Student: The target is COG1872, from a hydrothermal vent metagenome: MQREKSSHSDSPTKNYLSPAPDKAGIYLKVILQPGASKEMIVGPYQGSLKVKVNSRPVEGAANKNLVALISKSMHVAKSSIVIKQGKTSRSKVLLIKGITMNEADKYIDAVIAKSNR

The starting antibody Fv, numbered sequentially along each chain, is: VH: EVQLQESGPSLVKPSQTLSLTCSVTGDSEKVERLSWIRKFPGNKLEYMGYIIYSGYTEYHPSLKSRISITRDTSKNQHYLQLSSVTTEDTATYYCANLTGPYWGEGTLVTVSA VL: DIVLTQSPATLSVTPGDSVSLSCRASQSIDDSLHWYQQKSHESPRLLIKYASTRESGIPSRFSGSGSGTDFTLSINSVETEDFGMYFCQQDDDWPLTFGGGTKLEIK

Predicted structure:
Amino acid sequence: MQREKSSHSDSPTKNYLSPAPDKAGIYLKVILQPGASKEMIVGPYQGSLKVKVNSRPVEGAANKNLVALISKSMHVAKSSIVIKQGKTSRSKVLLIKGITMNEADKYIDAVIAKSNR
Amino acid sequence: EVQLQESGPSLVKPSQTLSLTCSVTGDSEKVERLSWIRKFPGNKLEYMGYIIYSGYTEYHPSLKSRISITRDTSKNQHYLQLSSVTTEDTATYYCANLTGPYWGEGTLVTVSA
Amino acid sequence: DIVLTQSPATLSVTPGDSVSLSCRASQSIDDSLHWYQQKSHESPRLLIKYASTRESGIPSRFSGSGSGTDFTLSINSVETEDFGMYFCQQDDDWPLTFGGGTKLEIK
């Protein structure tokens, strides 16, 4: 029975979010759009969260910029973010520690809302 | 709204364990992350660590060997334990939710022989 | 650890003066810098988040600016309730850290 946890759901509400093992945080699937003049979280795209970055996606600079942007958007320290898959790919899976699914869902929705203004 | 309140002893002897409780009242579901912060004499603030609703914790590296942050969701309470205290642990201790933000009133703990 | 250096340590002013408080980070923290006020016997109060965004309910005489390593809190026309301690805090990287504070006191 998980009635008291409905506001702290362990089930994904979006295809790009899922709970991480051991309740440490969440997995976030992203797809990078490189070479953008403005770094931002764009929105859902084919089961991932589309993110614009100003660097080529296979370089360490793109990973650093992605981590910085997610850290700010999710209110977690950069060291709480680990690229688990796709370090040299446009498609990446991030482990984000120290955040709940409810917080991540809320923060992503807020950031997408700001981007559409 | 959320209210946070620290409680526990105001005097602790060196080498003992400091134990504090943070009670969360009001809209407690908004407290997804609970932080402990202390202010030393001389106005220096230190972020000690946090716990999220799932029980995952992160601690300041200088405290990692002697700090424990836990919670009891059925009581809406969070706990700080700091072992092997010295006079250098004398401080006002706060619990806080920094993303709200919400802060407790703080409780002074003096470590003295 | 990211060190935040606040200056001046003490700022003595008369109500009505306008002041600027400085916070410098030991490395770039982009805009992940927040300003708190703490009066005697009170808990810290968030004034400015993300360098320049005023928290809800904070008077417009408070403003923040800067990015990277250099940040400023400005108070236009200091009021008597503004005296107290001011701290900057960064959440760019773990551990989260605070500056050493600036005491704003009546001249």

All structures and binding outcomes here are computed predictions, untested by experiment.

The first step is VH S54E with VL D93S. In CDR-H2, S54 touches target K23 and hydrogen-bonds to its backbone; in CDR-L3, D93 hydrogen-bonds to target S79. Should this be considered a gain-of-binding variant?

Tutor: Yes, it is predicted to gain binding, and it becomes the incumbent. Those hydrogen bonds disappear, but VH E54 lies against both target K23 and T100, while VL S93 grazes target A77 and S79. Glutamate's longer reach may help, though neither mutation can be credited alone.

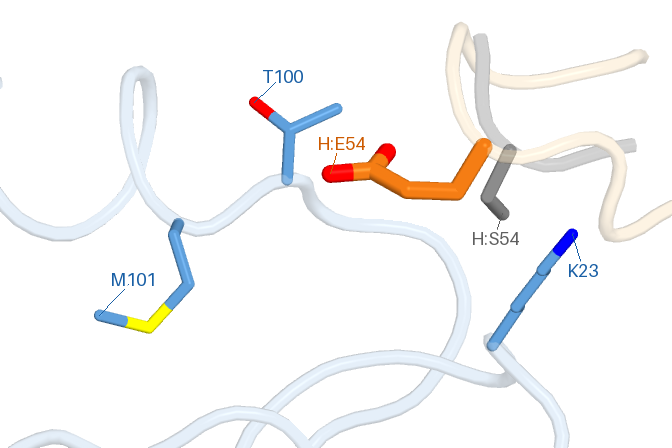
VH S54E near target K23, T100 and M101, with the old side chain gray, the new one orange and target residues blue. Only one of the repeated predictions is pictured each time, with dashes for its possible hydrogen bonds; the text goes by what most predictions agree on, which may be fewer bonds.

Student: VH E58, in CDR-H2, only brushes target S80. Which way is VH E58K predicted to shift affinity?

Tutor: Downward; affinity likely drops sharply. No reliable bound arrangement emerges. So faint a contact cannot explain that, but added positive charge may be unwelcome against this lysine-rich surface.

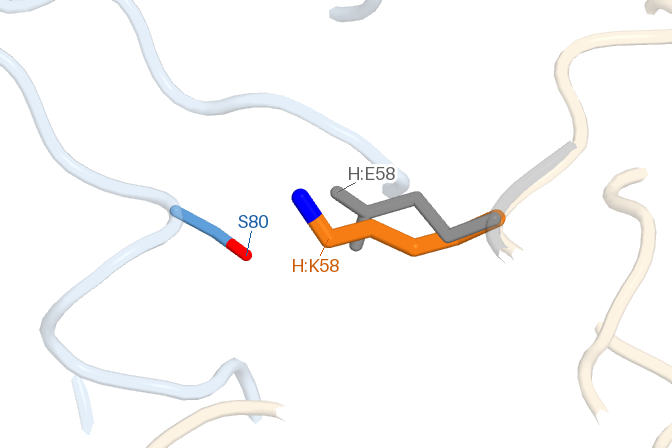
VH E58K beside target S80.

Student: Next is VH E54D with VL W94M. E54 touches target K23 and T100, and the backbone of W94, in CDR-L3, hydrogen-bonds to target S79. Is affinity expected to increase?

Tutor: No; a large decrease is expected, and the complex cannot be modelled with confidence. The shorter acid may lose reach, or the tryptophan may have supported its loop. This pair cannot separate the two.

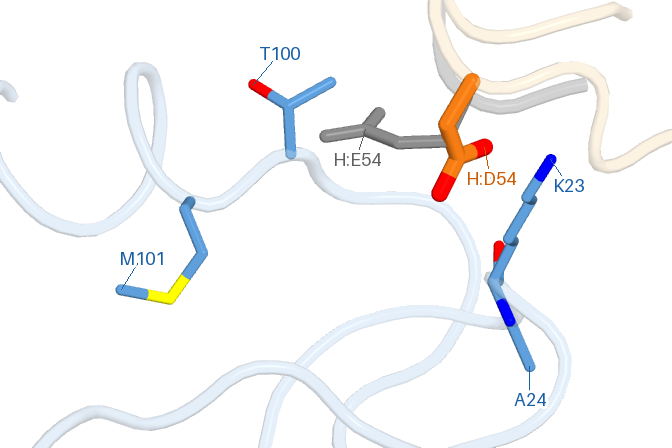
VH E54D, laid onto the earlier design's pose, near target K23, A24, T100 and M101.

Student: VH Y50, in CDR-H2, rests against target G98. Is predicted binding gained or reduced with VH Y50L?

Tutor: Greatly reduced, with no dependable docking. Glycine has no side chain, so a flat ring can lie close to its backbone. Shorter, branched leucine probably cannot supply that surface.

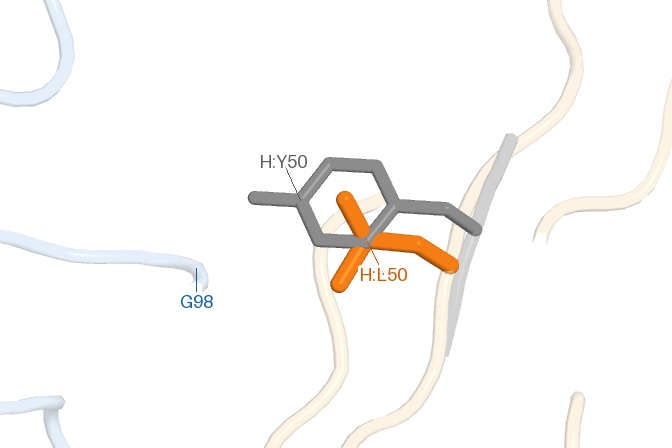
VH Y50L beside target G98.

Student: Take VH E58R with VL D92N. E58 skims target S80. D92, in CDR-L3, lies against target K78, forming a salt bridge and a backbone-to-backbone hydrogen bond. Does modelled binding rise?

Tutor: No, it falls steeply, and the binder's placement becomes uncertain. Asparagine cannot form the salt bridge, and arginine repeats the charge reversal at VH 58. Either or both could be responsible.

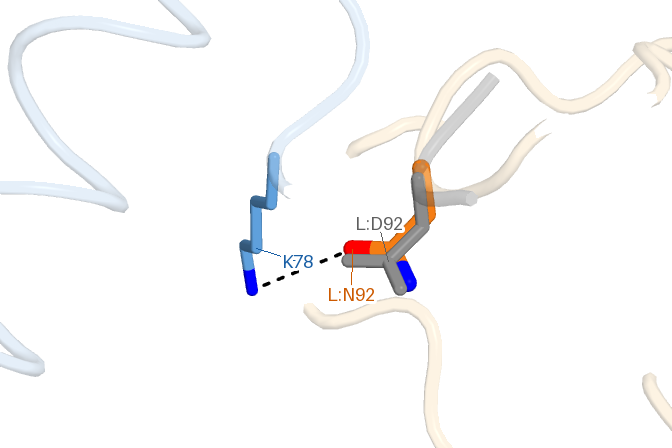
VL D92N beside target K78.

Student: Consider VL D91S, in CDR-L3, where the aspartate makes only glancing contact with target V76 and A77. Does it raise, lower or preserve predicted binding?

Tutor: It raises it, giving a new incumbent. Serine makes the same faint contacts. Elsewhere, VH R33 gains a hydrogen bond to the target G98 backbone, and VH E32 stops packing against target T100. The aspartate had no charged partner on the target, so removing it may spare the cost of shielding a charge from water.

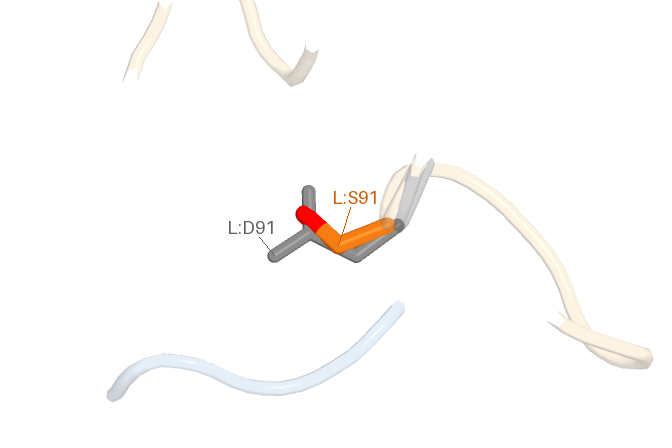
VL D91S, with no target residue close enough to be drawn.

Student: VH E54 still spans target K23 and T100. Should VH E54L count as a gain-of-binding variant?

Tutor: No, it is predicted to lose a great deal of binding. Leucine keeps the target K23 contact but loses T100. A hydrophobic side chain seems a poor substitute for a long polar one here.

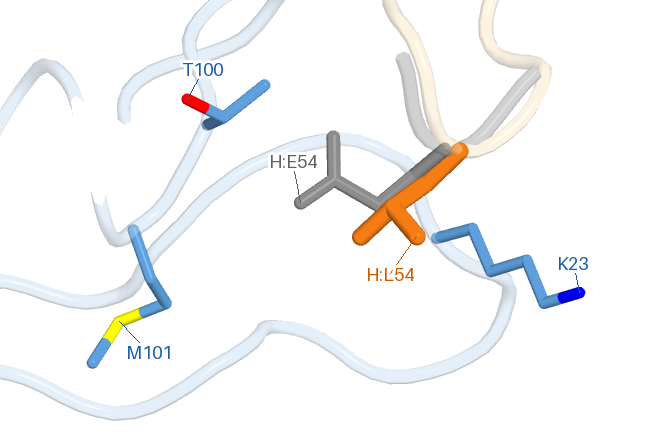
VH E54L near target K23, T100 and M101.

Student: And VH E54D alone, at that same spot between target K23 and T100: in which direction does affinity move?

Tutor: Downward; it likely drops a long way. Aspartate also keeps target K23 and loses T100, although VH I52 picks up target I99. The charge is unchanged, so glutamate's extra methylene appears to matter. This mutation could have sufficed for the loss seen alongside VL W94M, whose own effect remains unknown.

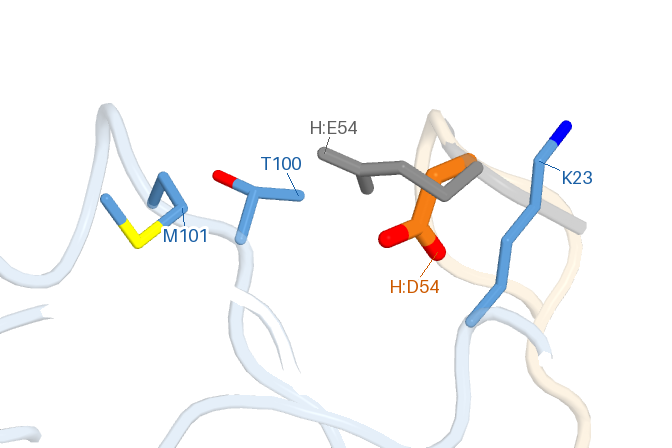
VH E54D near target K23, T100 and M101.

Student: VL D92 holds target K78 by salt bridge, packing and a backbone hydrogen bond. Is VL D92S expected to increase affinity?

Tutor: No; a decrease is expected. Only the backbone hydrogen bond survives, suggesting that the side chain's hold on the lysine contributes. Unlike its neighbor at VL 91, this aspartate had a positive partner on the target.

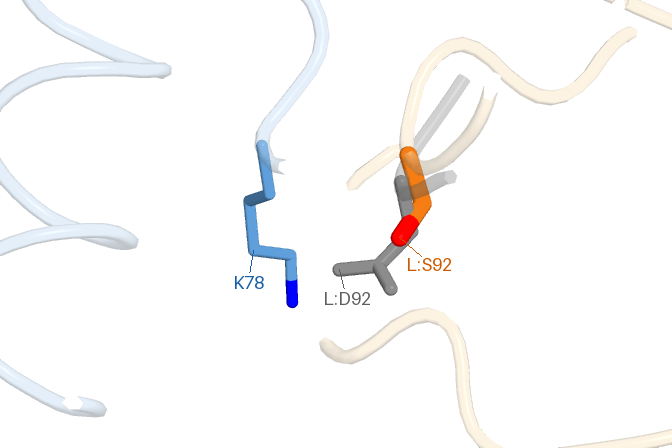
VL D92S beside target K78.

Student: VH Y56, in CDR-H2, covers target A24, K97 and G98. Is binding gained or reduced with VH Y56F?

Tutor: Neither; predicted binding is about the same, so the incumbent stays. Phenylalanine keeps all those contacts, though VH E54 loses touch with target K23. The tyrosine hydroxyl seems dispensable.

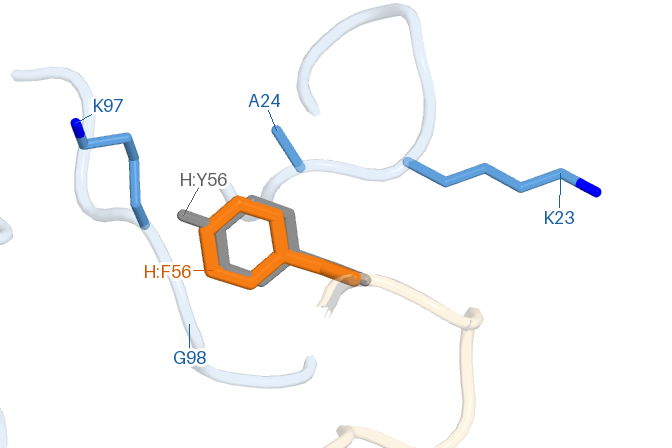
VH Y56F near target K23, A24, K97 and G98.

Student: VH Y56V puts valine in place of that ring over target A24, K97 and G98. Does computed binding rise?

Tutor: No, it falls heavily. Valine leaves that patch and merely grazes target K23. VH Y53 picks up target K23 and T100, but VH I52 loses T100 and VH E32 loses target N102. Valine is probably too short to cover the patch, and the surrounding contacts rearrange.

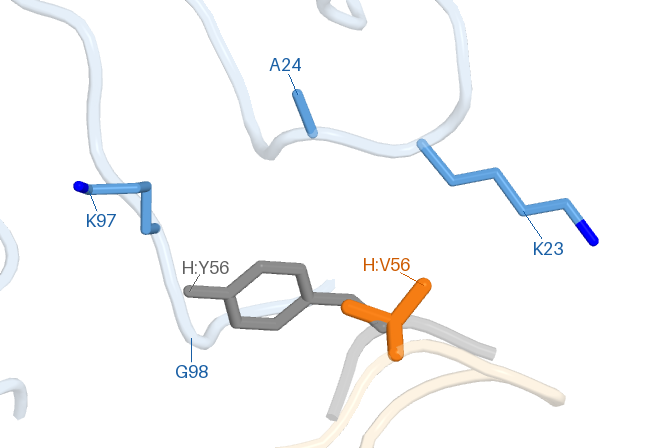
VH Y56V near target K23, A24, K97 and G98.

Student: Consider VL S93A, where serine lightly touches target A77 and S79. Is predicted binding raised, lowered or preserved?

Tutor: Preserved, near enough, and the incumbent keeps its serine. Alanine makes the same light contacts, so the hydroxyl apparently adds little.

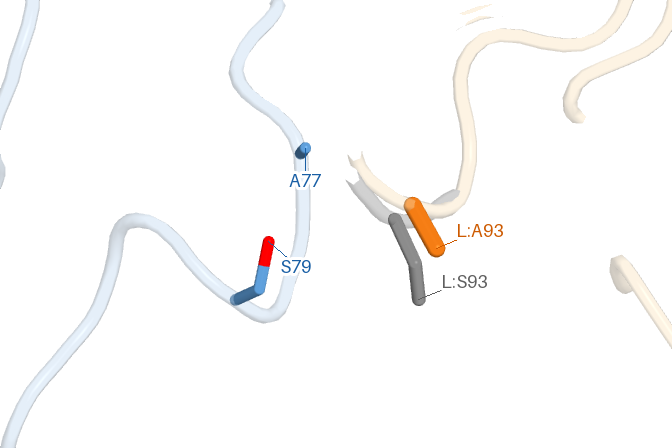
VL S93A near target A77 and S79.

Student: VH E29, in CDR-H1, has no lasting contact with the target. Should VH E29P be considered a gain-of-binding variant?

Tutor: Yes, it gains predicted binding and takes over as incumbent. Proline makes no lasting contact either, but other residues adjust. VH E32 packs against target T100 instead of N102, VH R33 trades its hydrogen bond to the target G98 backbone for one to that of M74, and VH T99 in CDR-H3 hydrogen-bonds to target Y107. Proline restricts the backbone and may settle CDR-H1 into a useful shape, though removing the charge could also contribute.

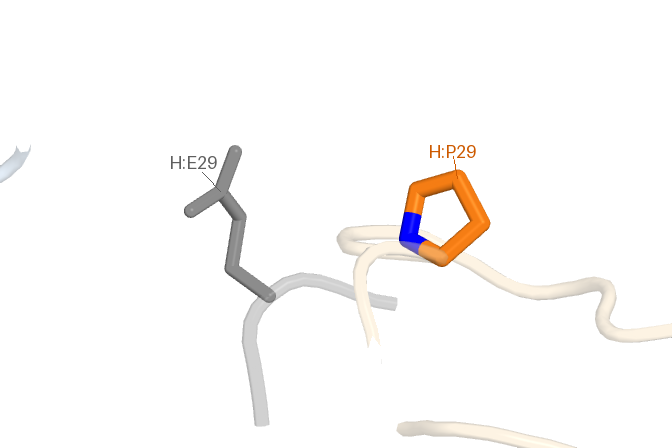
VH E29P, with the old binder laid onto the new pose and no target residue close enough to be drawn.

Student: VH E32, in the same loop, hydrogen-bonds to target T100 and touches both it and the like-charged E103. Which way does VH E32D shift affinity?

Tutor: Neither direction; affinity is likely about unchanged, and the incumbent stands. Aspartate keeps those contacts and adds packing and a hydrogen bond with target N102, but it still sits near target E103. The extra contacts bring no clear benefit, and either acid length seems to fit.

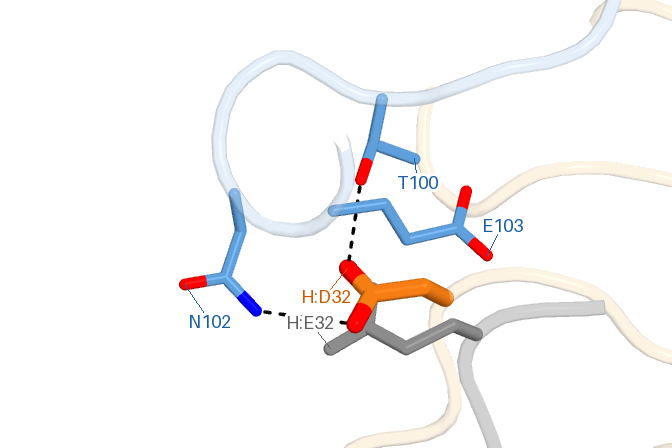
VH E32D near target T100, N102 and E103.

Student: Now VH R33W/Y50R. R33, in CDR-H1, forms a salt bridge with target E103 and hydrogen-bonds to the backbone of target M74 and H75. Y50 lies against target G98. Is an increase in affinity expected?

Tutor: No; a severe decrease is expected, with no trustworthy bound structure. Tryptophan cannot reproduce arginine's charge or its several hydrogen-bond donors, and the ring over target G98 is gone too. Both are plausible causes, and their shares are unknown.

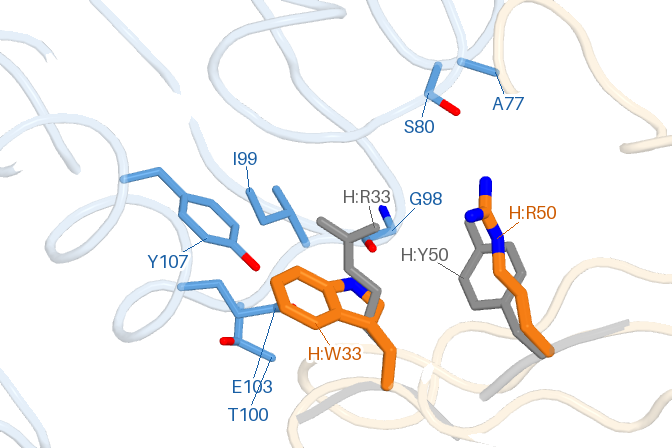
VH R33W/Y50R, laid onto the earlier design's pose, near target A77, S80, G98, I99, T100, E103 and Y107.

Student: VH Y56E places an acid where the tyrosine meets target A24, K97 and G98. Is modelled binding gained or reduced?

Tutor: Reduced. Glutamate only brushes target K23 and A24, with no salt bridge to either nearby lysine. VH R33 also loses its hydrogen bond to target M74 and its packing against E103. This spot seems to need broad surface more than negative charge.

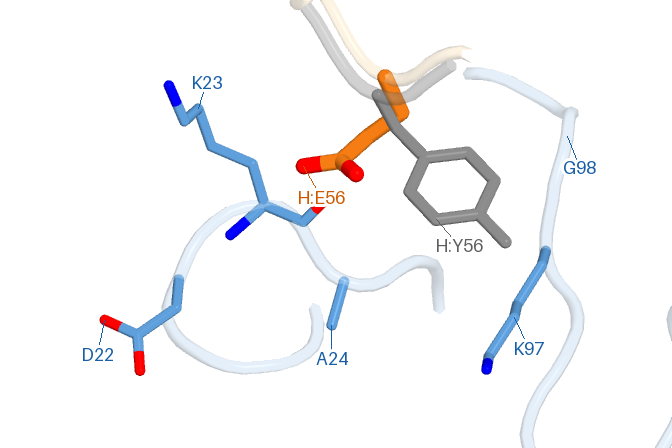
VH Y56E near target D22, K23, A24, K97 and G98.

Student: What about VH Y56Q, a neutral amide at that same target A24, K97 and G98 patch? Does binding rise?

Tutor: No, it is predicted to fall. Glutamine retains target K97 and hydrogen-bonds to the G98 backbone, as VH R33 and Y50 now do, and VH E32 touches target N102. But the target A24 contact goes, along with the bond from VH T99 to target Y107. The new hydrogen bonds apparently cannot replace the ring's coverage.

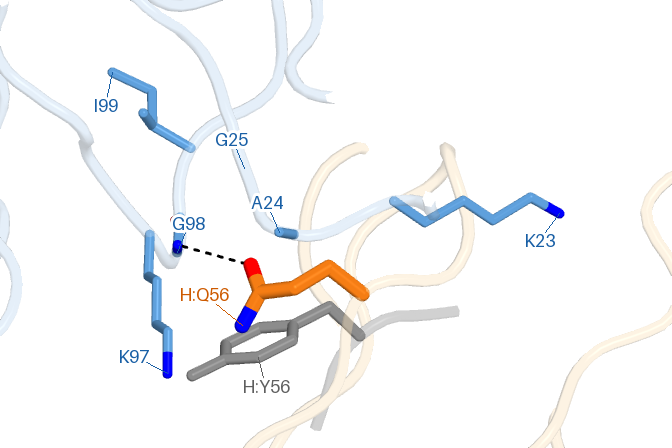
VH Y56Q near target K23, A24, G25, K97, G98 and I99.

Student: Consider VL D92W, replacing the aspartate that lies against target K78 and pairs with its charge. Does it raise, lower or preserve predicted binding?

Tutor: It lowers it greatly. Tryptophan keeps the packing and backbone hydrogen bond with target K78 and reaches target A68, while VH E32 gains target N102. However, K78 loses its salt bridges to both VL 92 and VL D30, and VH T99 loses its bond to target Y107. Losing both charge pairs may explain why this fares worse than serine.

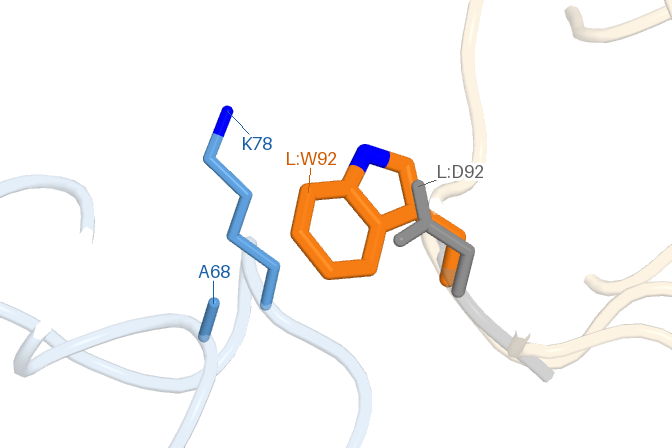
VL D92W near target A68 and K78.

Student: Which design is best overall?

Tutor: The one carrying VH E29P/S54E and VL D91S/D93S. It is predicted to bind far better than the start, with a confidently modelled interface. Its sequence is: VH: EVQLQESGPSLVKPSQTLSLTCSVTGDSPKVERLSWIRKFPGNKLEYMGYIIYEGYTEYHPSLKSRISITRDTSKNQHYLQLSSVTTEDTATYYCANLTGPYWGEGTLVTVSA VL: DIVLTQSPATLSVTPGDSVSLSCRASQSIDDSLHWYQQKSHESPRLLIKYASTRESGIPSRFSGSGSGTDFTLSINSVETEDFGMYFCQQSDSWPLTFGGGTKLEIK

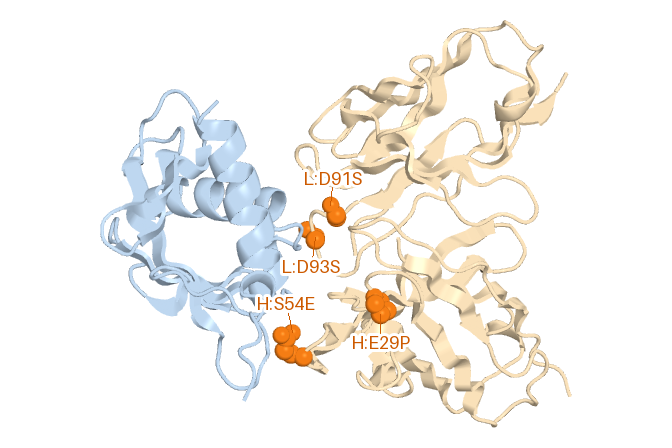
The final complex, with the target pale blue, the binder pale orange and side chains that differ from the start as orange spheres.

Student: What does this target want from a binder?

Tutor: The predictions favor aromatic rings against the target's loops: tyrosine at VH 50 over G98, and tyrosine or phenylalanine at VH 56 over A24, K97 and G98. At VH 54 they favor glutamate, long enough to reach both target K23 and T100.

They also favor paired charges on the target's helices, especially VL D92 with target K78. VL D30 with target K78, VL D31 with target K72 and VH R33 with target E103 appear in the modelled interface too, as do VL Y50 and VH T99 against target H75, though none is tested alone.

Small neutral residues suit VL 91 and 93, proline suits VH 29, and either acid serves at VH 32. The predictions argue against positive charge at VH 58, non-aromatic replacements at VH 50 or 56, aspartate or leucine at VH 54, and giving up the acid at VL 92, even for a side chain that touches more of the target.